Mutating a nanobody against a rhodanese-like domain

The target is a rhodanese-like domain-containing protein from the Bacteroidota/Chlorobiota group. The site is a mostly helical surface, with methionine and leucine side chains next to a polar edge.

Target sequence: MKIDNIDPHRFKALLETGEYELIDVRTKQEYDKARLDDCLLIDAYDSEFQENINKLDKEKKFLIYCRSGSRSMMTLQLMQMCGFKEAYDLKGGILSWSRQGFEVKK

The binder is a 117-residue nanobody, starting from: QVQLQESGGGLVEAGGSLRLSCLGSGLISIFNIMGWFRQAPGKEREFVASINRNGDITNYADSVKGRFTISRDNAKNTVYLQMSSLKPEDTAVYYCAGGGERPRIVWGQGTQVTVSS

Numbering is sequential along each chain and follows no antibody scheme. Every structure and binding effect here is computed, not measured.

At the start, binder I33, F37, F47, A97 and I105 surround target M81, and binder S50 hydrogen-bonds to its backbone. Binder N59 hydrogen-bonds to target N54 and K58. Each step mutates the parent sequence, meaning the best design so far, and only an improvement is carried forward.

1. When you put I to K at position 57, N to Y at 59 and A to P at 97 into the binder, predicted affinity falls sharply. The variant cannot be placed reliably, so its contacts are unknown. Losing the hydrogen bonds from N59 could hurt, as could a rigid proline against target M81.

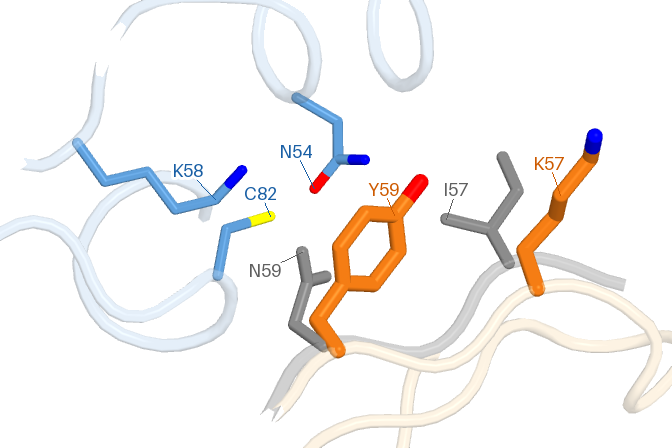
Binder N to Y at 59 and I to K at 57, laid onto the earlier pose near target N54, K58 and C82, with old side chains gray, new ones orange and target residues blue. In every panel, a dashed line is a polar contact in that particular model; a bond that most other predictions lack is treated as absent in the text.

2. It seems that S to Y at position 50, N to L at 59, R to S at 104 and I to T at 105 are together very unfavorable to predicted binding. No dependable pose emerges. Tyrosine may crowd the spot where serine bonds to the target M81 backbone, and leucine cannot make the side-chain hydrogen bonds of N59.

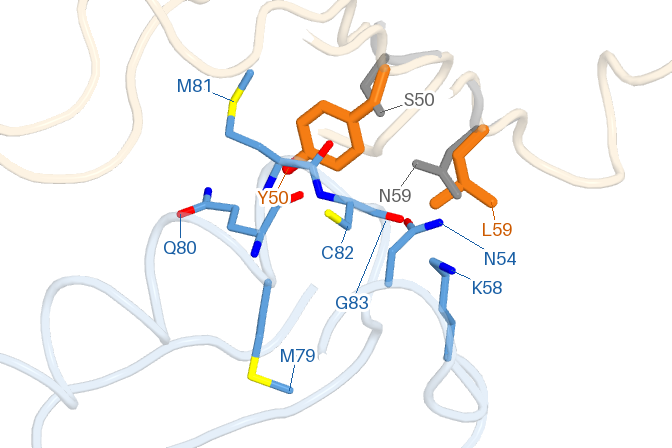
Binder N to L at 59 and S to Y at 50, laid onto the earlier pose near target N54, K58 and M81.

3. I to M at position 33, S to N at 50 and N to L at 59 on the binder: predicted binding is far down on the parent sequence. The pose is again uncertain. The original I33 rests on target L78 and M81, and both hydrogen-bonding residues change with it, so blame cannot be assigned.

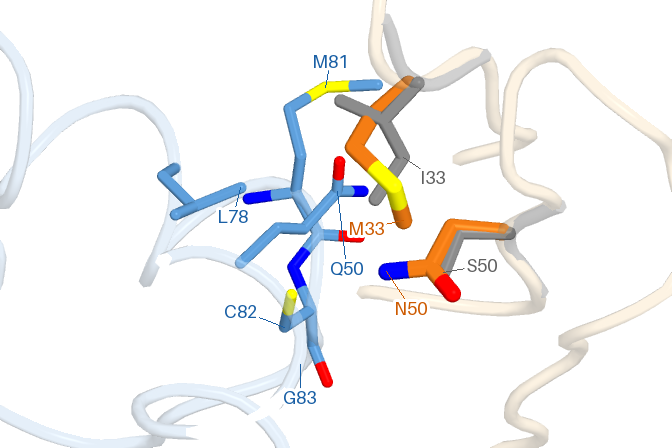
Binder I to M at 33 and S to N at 50, laid onto the earlier pose near target L78, M81 and C82.

4. The binder with N to L at position 32 is a stronger predicted hit than the parent sequence, and replaces it. In CDR1, N32 only grazes target Q50, whereas L32 makes a backbone hydrogen bond to it. Binder I57 also settles against target N54. Since the new bond uses backbone, leucine probably helps by seating the loop better.

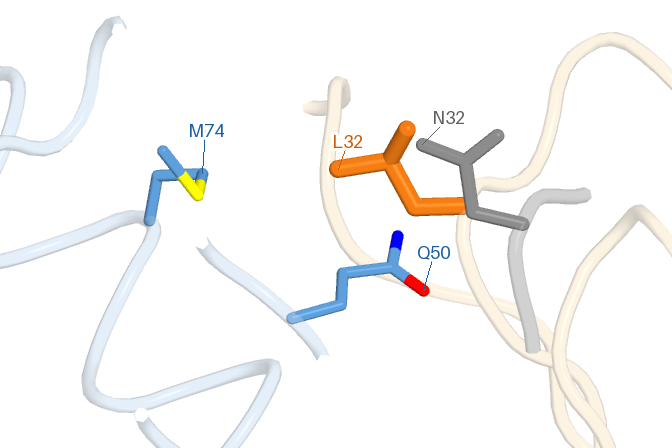
Binder N to L at 32, with target Q50 and M74.

5. When you put G to N at position 100 into the binder, predicted affinity drops steeply. G100 in CDR3 makes a backbone hydrogen bond to target Q77, while N100 makes no lasting contact. Binder P103 gains target M73, but I57 loses target N54. This version of the loop may need glycine's flexibility to reach Q77.

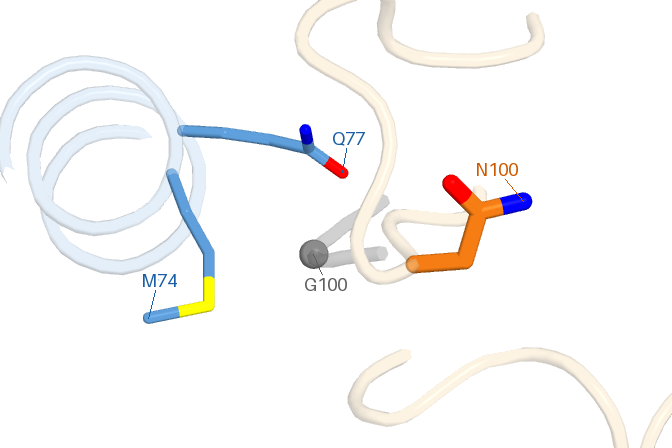
Binder G to N at 100, with target M74 and Q77.

6. S to V at position 50, I to R at 57, G to S at 99 and I to Y at 105 seem very unfavorable to predicted binding. There is no trustworthy pose to inspect. Valine lacks the serine hydroxyl, and tyrosine may be too bulky where I105 meets target Q77, Q80 and M81.

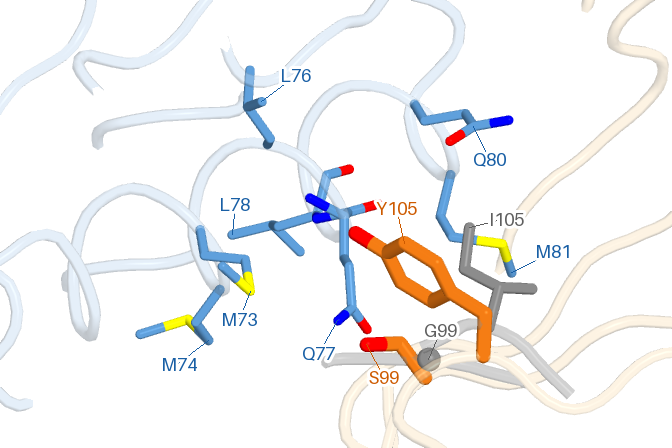
Binder I to Y at 105 and G to S at 99, laid onto the earlier pose near target Q77, Q80 and M81.

7. G to L at position 99, G to N at 100 and P to G at 103 on the binder: predicted binding is up, making this the parent sequence. G99 only brushes the target, but L99 lies against target M74, Q77 and L78. Positions 100 and 103 give up their backbone bonds to Q77, and binder I33, F37 and I57 lose some packing. Burying leucine plausibly outweighs those losses, though the mutations are not separated. N100, costly alone, is tolerated in this loop.

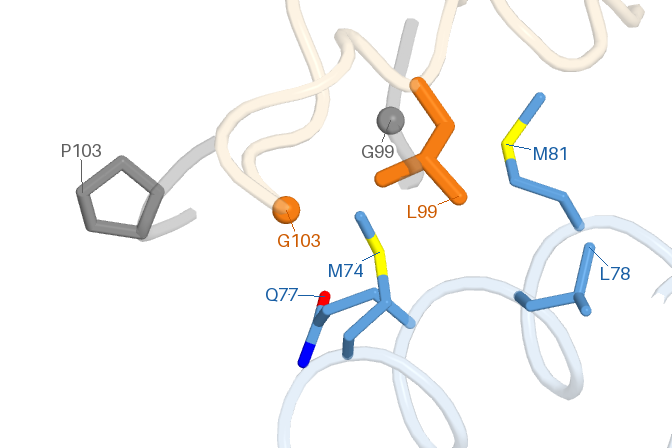
Binder G to L at 99 and P to G at 103, with target M74, Q77, L78 and M81.

8. The binder with D to S at position 56 is a comparable predicted hit, so the parent sequence stays. Neither residue at this CDR2 position keeps contact with the target. Neighboring I57 regains target N54, with no evident benefit.

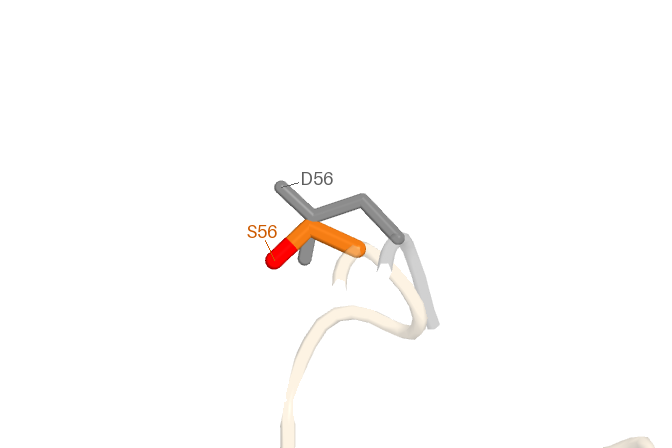
Binder D to S at 56, with no target residue close enough to draw.

9. When you put L to V at position 99 into the binder, predicted affinity falls. Valine keeps target Q77 and L78 and picks up M81, but misses M74. Binder L32 also loses M74, and I105 loses target Q80. Both side chains are hydrophobic, so leucine's extra reach probably matters.

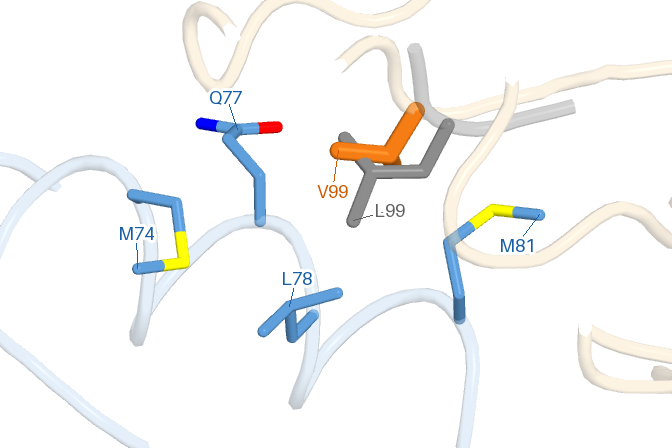
Binder L to V at 99, with target M74, Q77, L78 and M81.

10. It seems that I to L at position 33, N to V at 52, L to P at 99 and N to R at 100 are very unfavorable to predicted binding. The complex cannot be modelled with confidence. Proline is a reasonable suspect, as it constrains CDR3 and removes the leucine covering target M74, Q77 and L78.

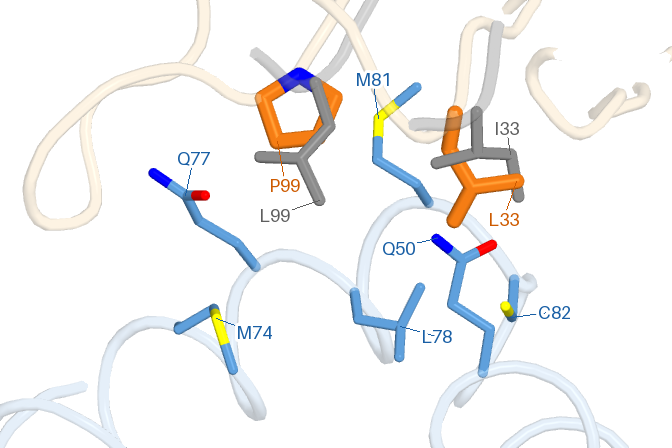
Binder I to L at 33 and L to P at 99, with target M74, Q77, L78 and M81.

11. L to F at position 32, I to R at 33, I to T at 57 and I to V at 105 on the binder: predicted binding is down. F32 touches target Q50 without the backbone bond, R33 lies along target M81 and C82, T57 loses target E51, and V105 misses target Q80. Binder N59 trades its bond to target K58 for one to the C82 backbone. Both F32 and L99 lose target M74, which may contribute.

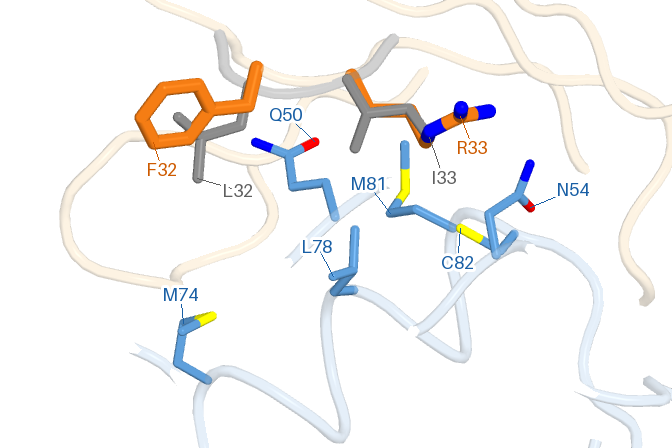
Binder I to R at 33 and L to F at 32, with target Q50, M74, M81 and C82.

12. The binder with L to Q at position 32, G to P at 103 and I to D at 105 is a much weaker predicted hit. Its placement is unresolved. Aspartate puts a charge where isoleucine covers target M81, which is probably costly, and glutamine is a more polar partner than leucine for target M74.

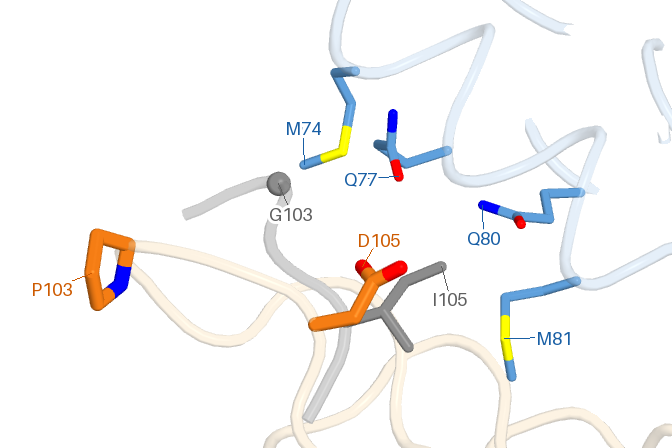
Binder I to D at 105 and G to P at 103, laid onto the earlier pose near target M74, Q77, Q80 and M81.

13. When you put L to I at position 32, S to N at 50, E to L at 101 and I to L at 105 into the binder, predicted affinity falls a long way. N50 and L105 preserve their predecessors' contacts, and L101 stays off the target. However, I32 loses target M74 and the bond to target Q50. Binder N59 also lets go of target K58 and C82, and F37 of target Q80. Even conservative swaps may unseat neighbors.

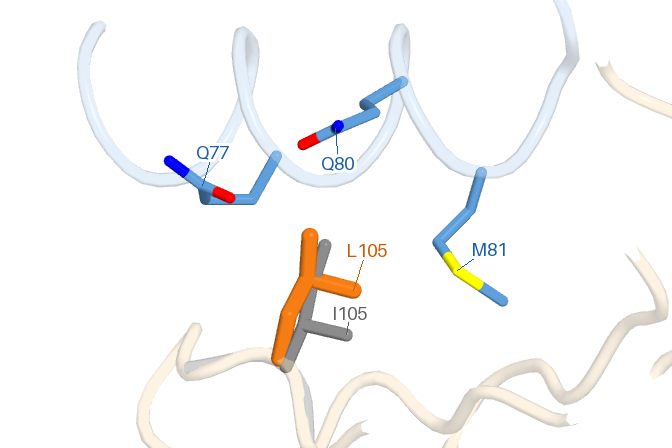
Binder I to L at 105, with target Q77, Q80 and M81.

14. N to H at position 52, I to R at 57 and E to V at 101 seem strongly unfavorable to predicted binding. R57 turns packing against target E51 into a salt bridge, while H52 and V101 contribute little contact. Meanwhile binder L32 loses target M74, F47 loses target M81, and N59 loses its bond to target K58. The charge pair apparently cannot repay that.

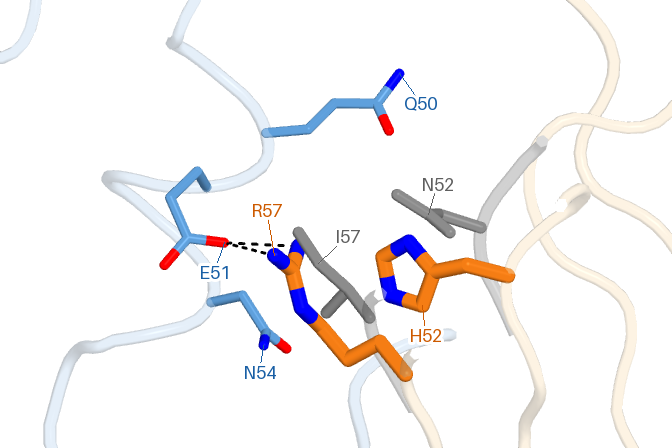
Binder I to R at 57 and N to H at 52, with target Q50, E51 and N54.

15. I to K at position 57, N to V at 59, L to F at 99 and R to V at 102 on the binder: predicted binding is far down. The pose shifts, with K57 forming a salt bridge to target E48 and V59 replacing hydrogen bonds with packing on target Q50, E51 and N54. V102 hardly engages. F99 adds target M81, but binder I33 and F47 leave it, so dismantling that cluster may be the cost.

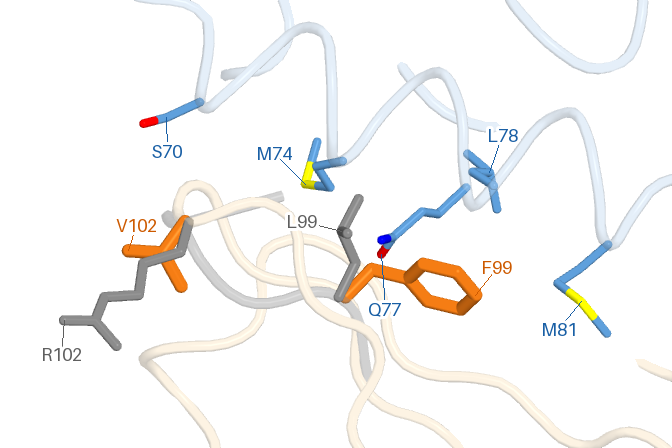
Binder L to F at 99 and R to V at 102, with the old binder laid onto the new pose near target M74, Q77, L78 and M81.

16. The binder with I to V at position 30 is predicted to bind about as well as the parent sequence, which stays. Neither side chain at this CDR1 position holds onto the target, so trimming a carbon plausibly matters little.

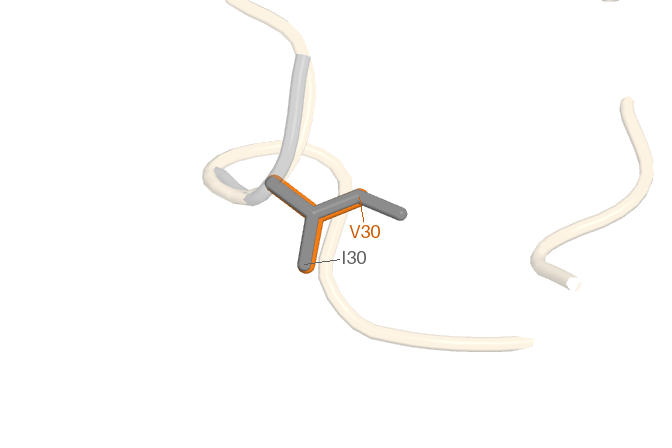
Binder I to V at 30, with no target residue near enough to show.

17. When you put I to V at position 30, D to S at 56, G to A at 103 and R to S at 104 into the binder, predicted affinity rises, and this becomes the parent sequence. A103 presses on target M74, which glycine only skims. Binder I33 regains target L78, and I57 adds target Q50 and N54. The other mutated positions make no lasting contact, and V30 and S56 are each neutral alone. Alanine's methyl is the likeliest cause, though an indirect effect of S104 remains possible.

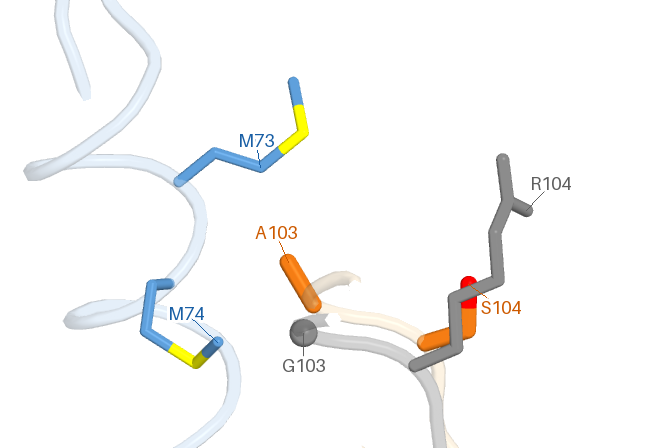
Binder G to A at 103 and R to S at 104, with target M73 and M74.

18. It seems that I to T at position 57 is inconsequential for predicted binding, and it is not kept. Threonine exchanges packing on target Q50, E51 and N54 for a hydrogen bond to E51, while binder I33 loses target L78. This polar edge appears to accept either solution.

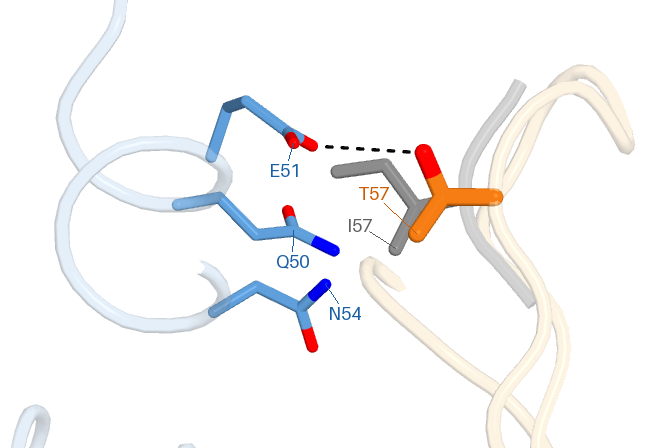
Binder I to T at 57, with target Q50, E51 and N54.

19. I to R at position 33, S to G at 50 and E to R at 101 on the binder: predicted binding is down. R33 hydrogen-bonds to target Q50 and the M81 backbone but gives up target L78. G50 loses serine's bond to that backbone, R101 only grazes target M74, and binder N59 loses target K58. The new bonds seem poor compensation.

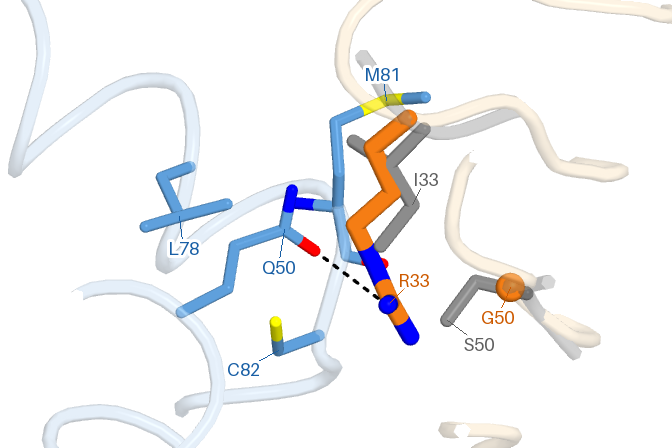
Binder I to R at 33 and S to G at 50, with target Q50, L78, M81 and C82.

The best design comes from step 17 and includes the mutations from steps 4 and 7. It is predicted to bind far better than the start, with a confidently modelled interface.

Final sequence: QVQLQESGGGLVEAGGSLRLSCLGSGLISVFLIMGWFRQAPGKEREFVASINRNGSITNYADSVKGRFTISRDNAKNTVYLQMSSLKPEDTAVYYCAGLNERASIVWGQGTQVTVSS

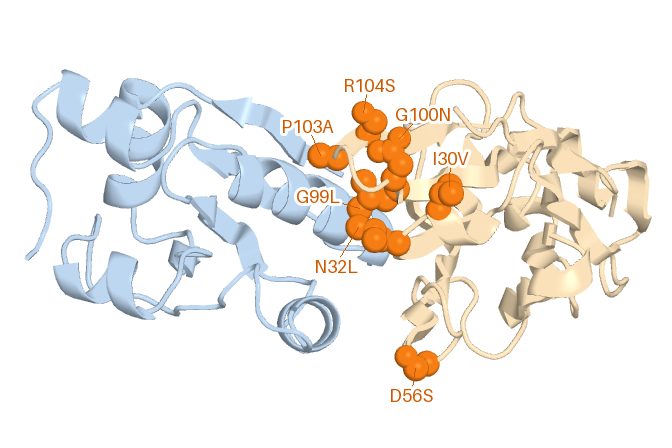
The final complex, with the target pale blue, the binder pale orange and side chains that differ from the start as orange spheres.

For this target, the predictions favor a hydrophobic enclosure around M81, supplied by binder I33, F37, F47, A97 and I105. They also favor covering target M74, using leucine at binder 32, leucine rather than valine at 99, and probably alanine at 103. On the polar side, they favor keeping binder S50 bonded to the target M81 backbone and binder N59 bonded to target N54 and K58, although neither is tested alone. Binder 57 takes isoleucine or threonine, and 30 and 56 tolerate the small swaps tried.

The predictions disfavor variants with arginine at binder 33, a positive charge at 57, tyrosine, threonine or aspartate at 105, or proline at 97 or 99. All of these come with other mutations, so treat them as cautions. Above all, avoid buying a new salt bridge or hydrogen bond at the expense of packing around target M74 and M81.